# Worked Problems in Binder Design: A Nanobody Against a TfoX N-Terminal Domain Protein

The target is a TfoX N-terminal domain-containing protein from Nitrososphaerota; the sequence used may be only one domain of it. The binder is a nanobody, a single antibody domain that reaches its target mainly through three loops, CDR1, CDR2 and CDR3. Residues are numbered sequentially along each chain.

Target sequence: MPNYHSLKNKVAEIPKVTTKPMFGYQCYSISGKFFVGFSNKNDWQVIIRLPKEEQQIAIKTNGIKPFSHGAKMGWIEVNSTLVTNNSALKWVKKGHEYAKSLAKQ

Starting nanobody: QVQLQESGGGLVQPGGSLRLSCIASGRTSSSYSYGWFRQVPGKERTFVSGIPGLSSSTYYVNSVKGRFTISRDRAKNTVYLQMNSLKPEDTAVYYCAAADFEKEEQYWGQGTQVTVSS

This is the structural model for those sequences.
């Protein structure tokens, strides 16, 4: 089964990110804002916080849907069997930039 | 802060049923998501079932679908896990959790032991 281990490693290498477990996900923060989380069960799923406009675009992709525990705040969930590591990385980069923009407010 | 208190664990035979309760107290919010997790000694805590704070949707790990039901009584600040058709593999300490991903808040109960043995 495909997984997001490679993506998780790339996220962990980003300068100044911190991490903690959250509700069954290993979540990463930048400047005090969560932007991405990886399922603890073999990293088959990633959750990503996006601006609401970007969330609405992302969920049109097969394998991406609103994350039920954060849908109103722009979170998506992305399935590794349907969305490649490279495609998911593009959304993670948007989430990282979004989290940085929230911290500057 | 939020305190979570589980109850309802115990010893049951295979095929039996148990109902777990989790009472939330303190500075609770309607936006908190609640879930049940379980842990077998020597292994990490794993997701069992969840109910989002702002939705009526329910979520289950595949191994419990059709056997376990999560529900919530908002008036009592209580979350339930009805466990039917219990198997020895369901033996674990069951933890209640509350979380808000936006606020980065998470709280855990102390756990309640469920043992399924003949």
């Amino acid at each position: 089964m495909p997984n997001y281990h490679s993506l998780k490693n790339k996220v962990a290498e980003i300068p100044k990110v911190t991490t903690k477990p959250m509700f069954g996900y290993q979540c990463y923060s930048i400047s005090g804002k969560f932007f991405v989380g990886f399922s603890n069960k073999n990293d088959w799923q990633v959750i990503i916080r996006l601006p609401k406009e970007e969330q609405q675009i992302a969920i049109k992709t097969n394998g991406i849907k609103p994350f039920s525990h954060g849908a109103k705040m722009g979170w998506i969930e992305v399935n590794s069997t349907l969305v490649t590591n490279n495609s998911a990385l593009k959304w993670v980069k948007k989430g990282h930039e979004y989290a940085k923009s929230l911290a500057k407010q | 802060q939020v305190q979570l208190q589980e109850s309802g664990g115990g010893l049951v035979q295979p095929g039996g049923s148990l109902r777990l309760s989790c009472i939330a107290s303190g500075r609770t919010s309607s936006s908190y998501s609640y879930g049940w997790f379980r842990q077998v000694p020597g292994k990490e805590r794993t997701f069992v079932s969840g109910i989002p704070g702002l939705s009526s949707s329910t979520y289950y790990v595949n191994s419990v679908k059709g056997r376990f039901t999560i529900s919530r009584d908002r008036a009592k600040n209580t979350v339930y896990l009805q466990m039917n058709s219990l198997k020895p593999e369901d033996t674990a300490v069951y933890y209640c959790a509350a979380a808000d991903f936006e606020k980065e808040e998470q709280y855990w109960g102390q756990g309640t032991q469920v043992t399924v043995s003949s």

The target's site combines strand residues (K20, M22, Y25, I47, W75) with loop residues (F23, F67, S68, H69) and helix residues (K72, M73). Greasy and aromatic side chains fill its middle, with polar and positively charged groups around them.

In the starting model, the binder's F101, in CDR3, lies against the target's M22, F23, Y25, I47, F67, H69 and W75. Around it, the binder's S33 hydrogen-bonds to H69, E102 forms a salt bridge with R49, and the side chains of E104 and Q106 hydrogen-bond to the backbone of F34 and F23.

Every structure and outcome here is computed by a prediction model; none has been tested in the laboratory. Each problem compares a design with the incumbent, meaning the best design so far.

## 1. S33Y/I51V/A99N

Does the S33Y/I51V/A99N variant bind the target less well than the incumbent, here the starting nanobody?

Prediction: Yes, far less well. The incumbent stays. In it, S33 (CDR1) hydrogen-bonds to the target's H69, I51 (CDR2) only grazes H69, and A99 (CDR3) rests on F23. With the edits, the model finds no placement it trusts, so new contacts cannot be read. One plausible reason is size: tyrosine and asparagine are both larger than the residues they replace. The three edits are not separated.

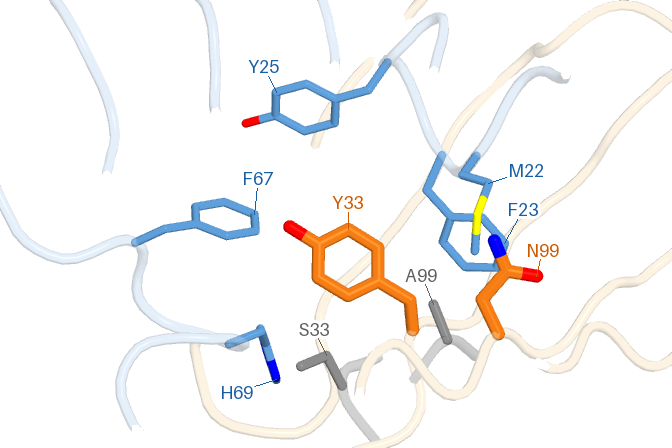
Close-up of S33Y and A99N near the target's M22, F23, Y25, F67 and H69, with old side chains gray, new ones orange and target residues blue. Each close-up shows one of several predicted models, with close polar atoms joined by dashes; the text counts only contacts that most of the models share.

## 2. S33D/E105Y

Tighter or looser binding after S33D/E105Y?

Prediction: Looser, by a large margin. The starting nanobody remains the incumbent. Its S33 contacts the target's H69 through a hydrogen bond and close packing, while E105, in CDR3, lightly touches M22. The edited design has no reliable pose. Aspartate brings a negative charge to a spot held by a small neutral side chain, which may be unwelcome, but E105Y changes at the same time and could share the blame.

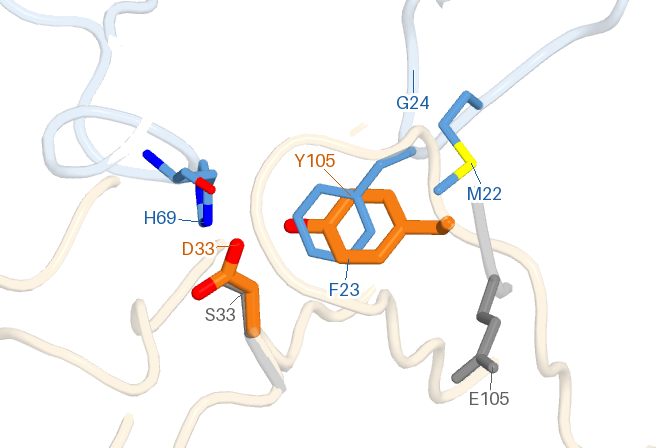
Close-up of S33D and E105Y, laid onto the earlier design's pose, with the target's M22, F23, G24 and H69.

## 3. L54Y/E102D

True or false: compared with the incumbent, L54Y/E102D changes binding to the target very little.

Prediction: False; binding improves. Both edits carry forward. In CDR2, Y54 keeps L54's contact with the target's K72. In CDR3, E102 had a salt bridge with R49; D102 instead hydrogen-bonds to W75 through its side chain and to R49 through its backbone, still touching M73. The binder's E104 gains a salt bridge with R49, and S33 now reaches F23. The shorter acid may allow this redistribution of polar contacts, though the pair does not show which edit helps.

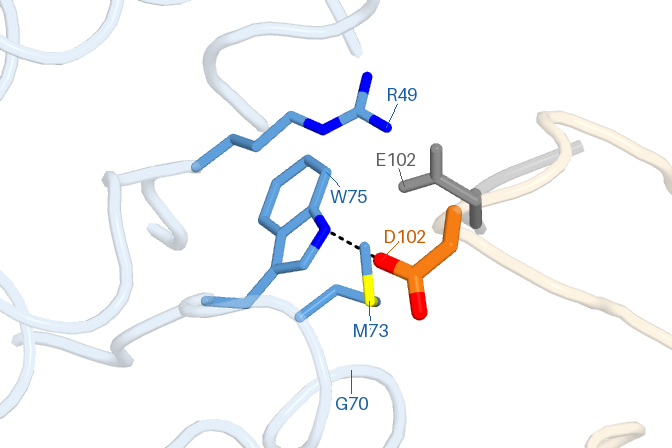
Close-up of E102D with the target's R49, G70, M73 and W75.

## 4. Y32D/S57T

Is Y32D/S57T a gain-of-affinity substitution?

Prediction: No, it reduces affinity. The L54Y/E102D design stays the incumbent. Neither Y32 (CDR1) nor S57 (CDR2) has a steady contact with the target, before or after. The differences lie elsewhere: S33 loses F23, D102 loses its backbone bond to R49, and E104 gives up its salt bridge with R49 while hydrogen-bonding to S29 and, through its backbone, to K20. Those losses fit the weaker prediction, but the contacts do not explain how two distant edits cause them.

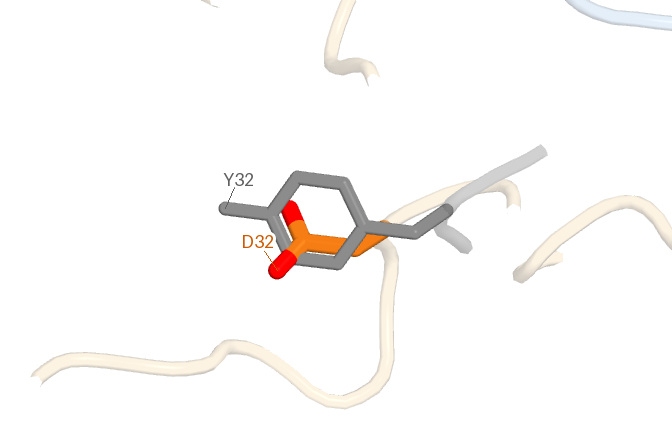
Close-up of Y32D, where no target residue is close enough to be drawn.

## 5. P52S/F101W/D102E

Does the P52S/F101W/D102E variant bind the target less well than the incumbent?

Prediction: No, it binds better. All three edits carry forward, returning position 102 to glutamate. W101, in CDR3, keeps every target contact of F101 and adds M73. S52, in CDR2, still touches S68 and H69. E102 retains M73 but not D102's bonds to R49 and W75. Elsewhere, the binder's Y59 gains H69 and a hydrogen bond to E77, and F47 meets K41, while A97 loses F23 and E104 loses its salt bridge with R49. Tryptophan's larger aromatic surface plausibly suits the greasy center, but the gain belongs to the trio.

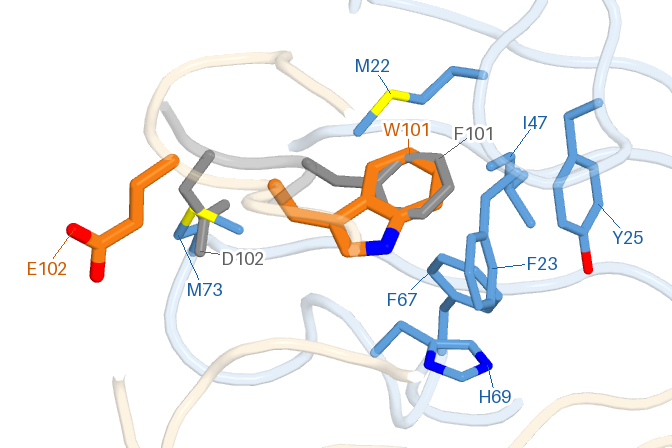
Close-up of F101W and D102E with the target's M22, F23, Y25, I47, F67, H69 and M73.

## 6. G35M/A99V/E104F

Tighter or looser binding after G35M/A99V/E104F?

Prediction: Looser, and by a lot. The incumbent is unchanged. There, G35 (CDR1) skims the target's F23, and A99 (CDR3) sits against the same residue. E104, also in CDR3, touches K33 and F34, with its side chain hydrogen-bonded to F34's backbone. The variant yields no dependable pose. Phenylalanine cannot replace that side-chain hydrogen bond, a likely part of the problem, although the two enlarged residues near F23 may contribute.

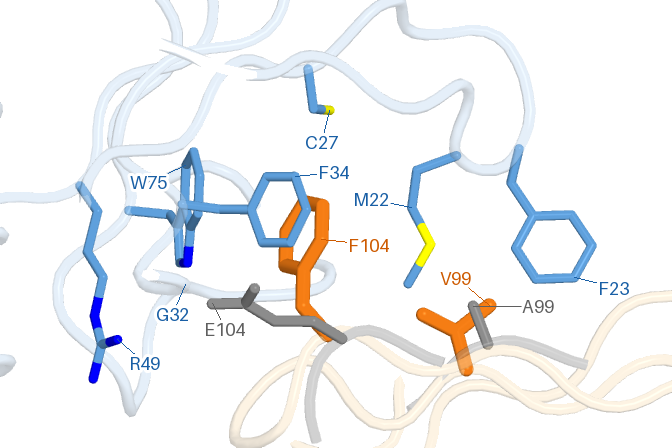
Close-up of E104F and A99V with the target's M22, F23, C27, G32, F34, R49 and W75.

## 7. Y54F/E102D

True or false: compared with the incumbent, Y54F/E102D changes binding to the target very little.

Prediction: False; binding deteriorates. The incumbent keeps Y54 and E102. In CDR2, Y54 lies along the target's K72, whereas F54 makes only slight contact with it. In CDR3, D102 still meets M73, as E102 did. The binder's framework residue F37 also loses G24. Without tyrosine's polar hydroxyl, the ring may suit a charged lysine less well. Position 102 changes too, so the drop cannot be pinned on F54 alone.

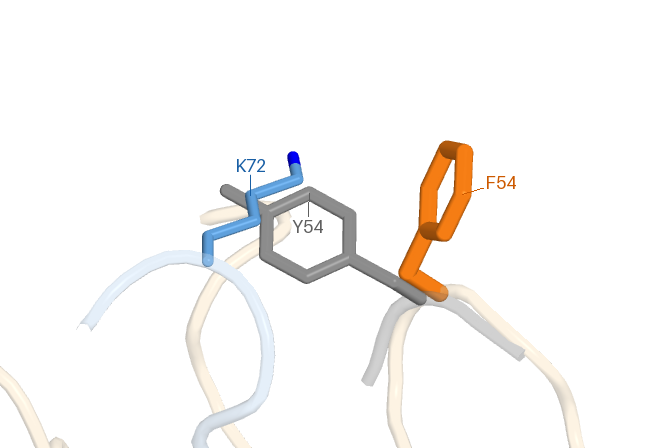
Close-up of Y54F with the target's K72.

## 8. I51S/A99W/E102F

Is I51S/A99W/E102F a gain-of-affinity substitution?

Prediction: No, it reduces affinity severely. The incumbent holds. Its I51 (CDR2) has a marginal contact with the target's H69, A99 (CDR3) fits against F23, and E102 (CDR3) touches M73. None of the replacements can be placed with confidence. Tryptophan is far larger than alanine, so crowding beside F23 is a reasonable suspicion. E102F also removes a negative charge, and the combined design cannot apportion the damage.

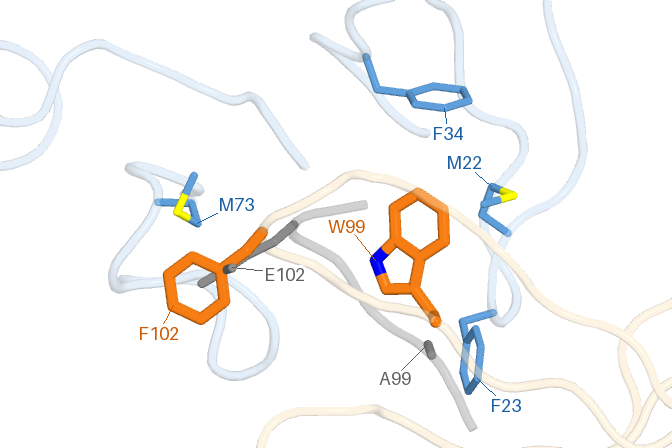
Close-up of A99W and E102F with the target's M22, F23, F34 and M73.

## 9. Y34G/S55A

Does the Y34G/S55A variant bind the target less well than the incumbent?

Prediction: No, about as well. With no improvement, the edits are not carried forward. Y34, in CDR1, just reaches the target's F23, and S55, in CDR2, just reaches S68. G34 and A55 make the same faint contacts. Both side chains probably contribute little here, since trimming them together costs almost nothing in the prediction.

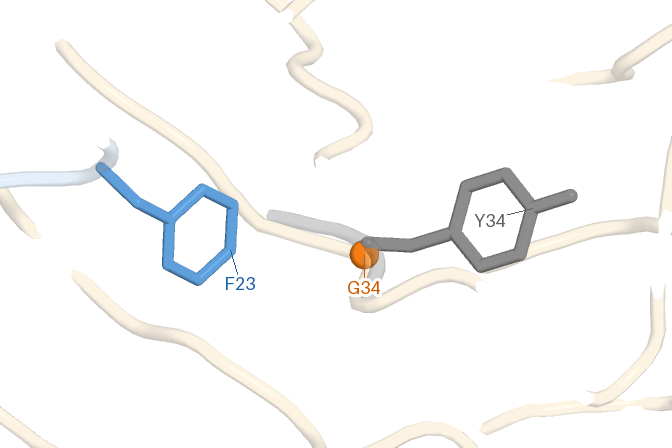
Close-up of Y34G with the target's F23.

## 10. Y34H/S55F/W101R

Tighter or looser binding after Y34H/S55F/W101R?

Prediction: Looser, by a wide margin. The incumbent retains W101, whose ring system touches the target's M22, F23, Y25, I47, F67, H69, M73 and W75. Y34 and S55 are peripheral, at F23 and S68. The edited design gives no trustworthy pose. Arginine puts a positive charge where a large aromatic group had met mostly greasy residues, a poor chemical match and a likely cause. H34 and F55 are also new, so their effects remain unseparated.

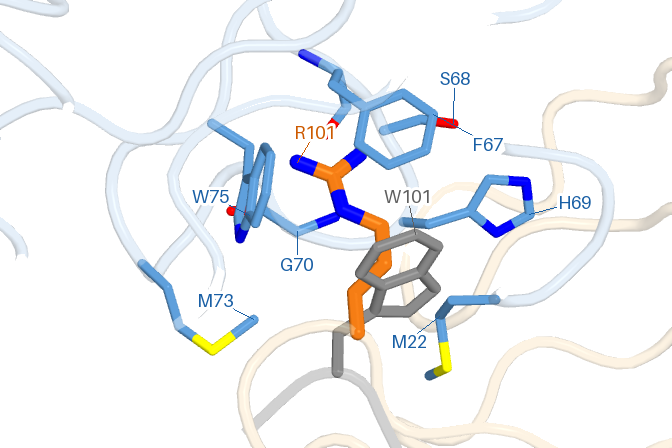
Close-up of W101R, laid onto the earlier design's pose, with the target's M22, F67, S68, H69, G70, M73 and W75.

## 11. E102Q/Q106V

True or false: compared with the incumbent, E102Q/Q106V changes binding to the target very little.

Prediction: False; binding deteriorates sharply. The incumbent keeps both CDR3 residues: E102, against the target's M73, and Q106, which touches M22 and hydrogen-bonds through its side chain to the backbone of P21 and F23. The variant has no pose worth interpreting. Valine's side chain cannot form those hydrogen bonds, which probably hurts. E102Q also removes a charge, so Q106V is not proven to be the sole culprit.

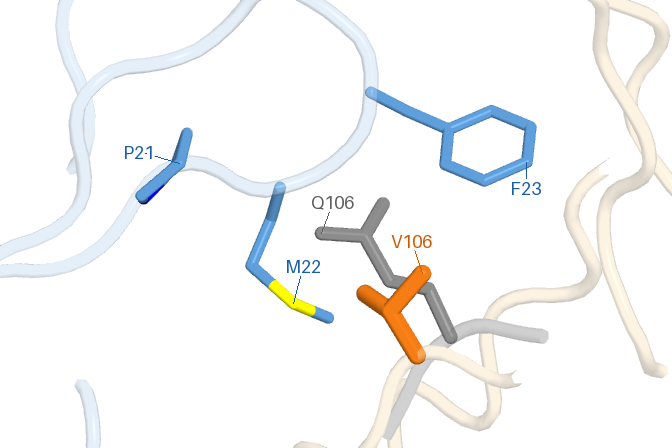
Close-up of Q106V with the target's P21, M22 and F23.

## 12. S52K/Y54W

Is S52K/Y54W a gain-of-affinity substitution?

Prediction: No, it reduces affinity greatly. The incumbent keeps S52 and Y54. Yet in CDR2, K52 still touches the target's S68 and H69, W54 still lies against K72, and the binder's W101 even gains C27. The contacts therefore do not explain so large a fall. A possible factor is charge: K52 adds a positive group to a loop that already faces the positive K72. W54 may matter as well.

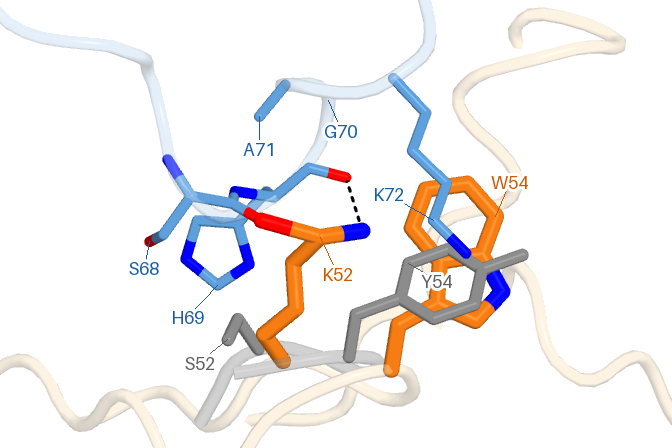
Close-up of S52K and Y54W with the target's S68, H69, G70, A71 and K72.

## 13. A97W/E105I

Does the A97W/E105I variant bind the target less well than the incumbent?

Prediction: Yes, far less well. The incumbent stands. Its A97 and E105, both in CDR3, have only light contacts, with the target's F23 and M22 respectively. After the edits, no firm pose emerges. Replacing alanine with tryptophan adds a great deal of bulk beside F23, so crowding is a fair inference. E105I also swaps a charged side chain for a greasy one, leaving the cause shared or uncertain.

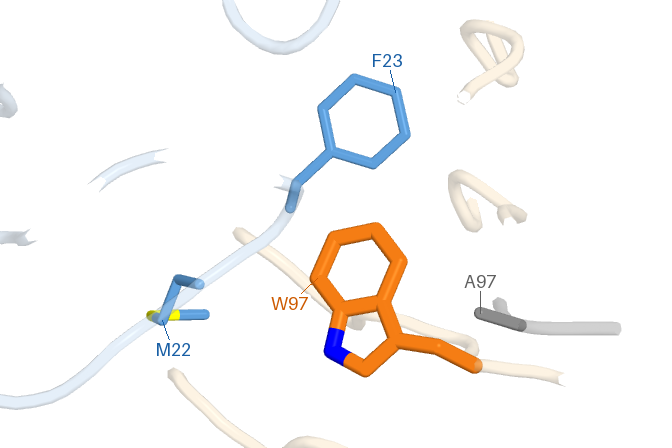
Close-up of A97W with the target's M22 and F23.

## 14. E104Q/Q106D

Tighter or looser binding after E104Q/Q106D?

Prediction: Tighter. Both CDR3 edits carry forward. Q104 keeps its predecessor's contacts with the target's K33 and F34, its own backbone bond to K20, and the side-chain bond to F34's backbone; it adds another to G32's backbone. D106 still touches M22 and bonds to F23's backbone, but no longer to P21's. The binder's A97 settles back against F23. Glutamine's neutral, polar side chain seems well suited to exposed backbone, although the gain is known only for the pair.

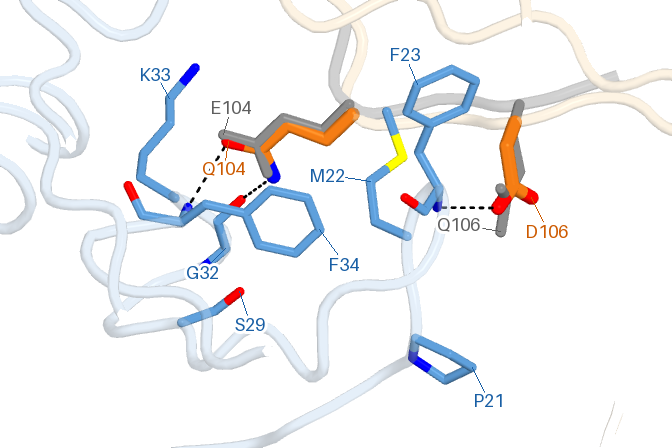
Close-up of E104Q and Q106D with the target's P21, M22, F23, S29, G32, K33 and F34.

## 15. S52G/Y59F

True or false: compared with the incumbent, S52G/Y59F changes binding to the target very little.

Prediction: False; binding deteriorates. The incumbent keeps both CDR2 residues. Its S52 sits against the target's S68 and H69, but G52 only brushes H69. Y59 touches S68 and H69 and hydrogen-bonds to S68 and E77; F59 retains just the contact with H69. Losing tyrosine's hydroxyl, and with it both hydrogen bonds, is a likely contributor. The thinner contact at G52 may add to the loss.

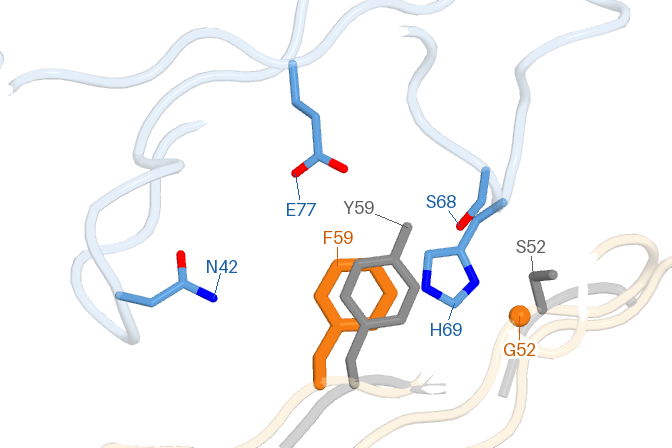
Close-up of Y59F and S52G with the target's N42, S68, H69 and E77.

## 16. Y34W/S52Y

Is Y34W/S52Y a gain-of-affinity substitution?

Prediction: No, it reduces affinity. The incumbent is retained. W34, in CDR1, grazes the target's F23 just as Y34 did. In CDR2, Y52 reaches F23, F67 and H69, whereas S52 touched S68 and H69. More aromatic contact does not bring a better prediction here, and the contact list does not say why. Tyrosine's extra bulk may fit the spot poorly, but W34 is a second, unseparated change.

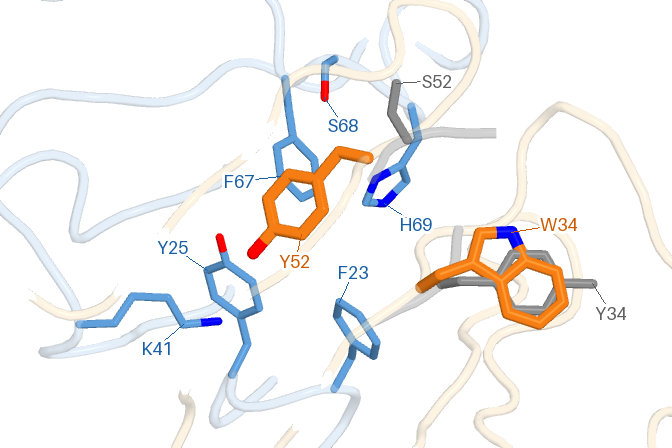
Close-up of S52Y and Y34W with the target's F23, Y25, K41, F67, S68 and H69.

## 17. G35D/A99N

Does the G35D/A99N variant bind the target less well than the incumbent?

Prediction: Yes, far less well. The incumbent keeps G35, in CDR1, which skirts the target's F23, and A99, in CDR3, which rests on it. The edited design has no pose the model supports. Both replacements are larger and more polar, an unpromising match for a greasy phenylalanine. Which one does more harm remains unknown.

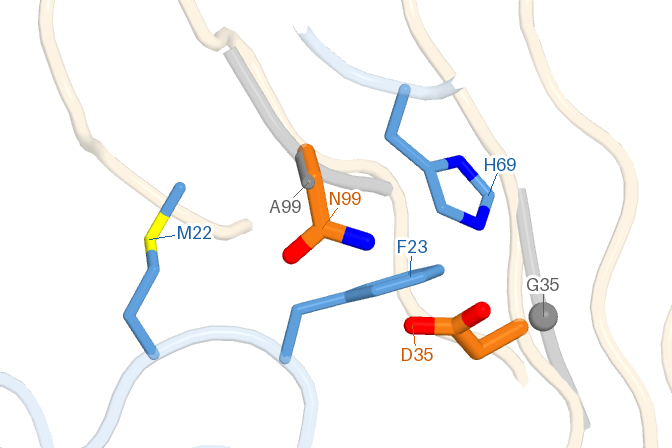
Close-up of A99N and G35D, laid onto the earlier design's pose, with the target's M22, F23 and H69.

## The best design

The best design is the one from problem 14. It differs from the start by P52S, L54Y, F101W, E104Q and Q106D, and is predicted to bind far better, with a confidently modelled interface.

Final sequence: QVQLQESGGGLVQPGGSLRLSCIASGRTSSSYSYGWFRQVPGKERTFVSGISGYSSSTYYVNSVKGRFTISRDRAKNTVYLQMNSLKPEDTAVYYCAAADWEKQEDYWGQGTQVTVSS

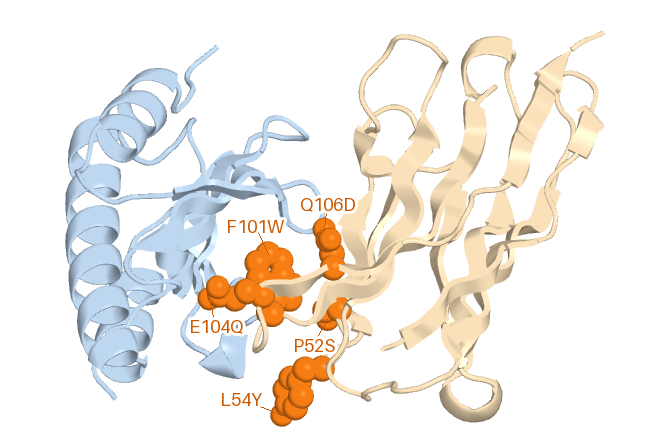
The whole final complex, with the target pale blue, the binder pale orange and the side chains that differ from the start shown as orange spheres.

## What this target wants from a binder

The predictions favor a large aromatic residue at binder position 101, set among the target's M22, F23, Y25, I47, F67, H69 and W75. Phenylalanine serves in the start and tryptophan in the best design; arginine appears only in a design that fails.

Around that center, they favor small residues. Alanine at 97 and 99 and glycine at 35 fit near F23, and every design that enlarges one of them fares far worse, always alongside other edits. Serine at 33 suits H69; the designs with tyrosine or aspartate there also fail.

Positions 104 and 106 call for polar side chains that can hydrogen-bond to the target's backbone, around G32 and F34 for one and F23 for the other. Glutamine and aspartate are the best pair found. Designs with greasy replacements at either position do badly.

In CDR2, tyrosine at 59 offers hydrogen bonds to S68 and E77, and tyrosine at 54 suits K72 in the best design. Phenylalanine is disfavored at both, with the caveat of companion edits. Serine at 52 appears in the best design, while those with glycine, tyrosine or lysine there do worse. At 102, near M73, an acid is the safer choice: glutamate and aspartate both occur in improved designs, and glutamine and phenylalanine only in failed ones.

Finally, contact alone is a poor guide. The lysine and tyrosine edits at 52 keep or extend contact, yet their designs are predicted to bind less well. The predictions favor matching size and polarity at each spot over simply adding surface.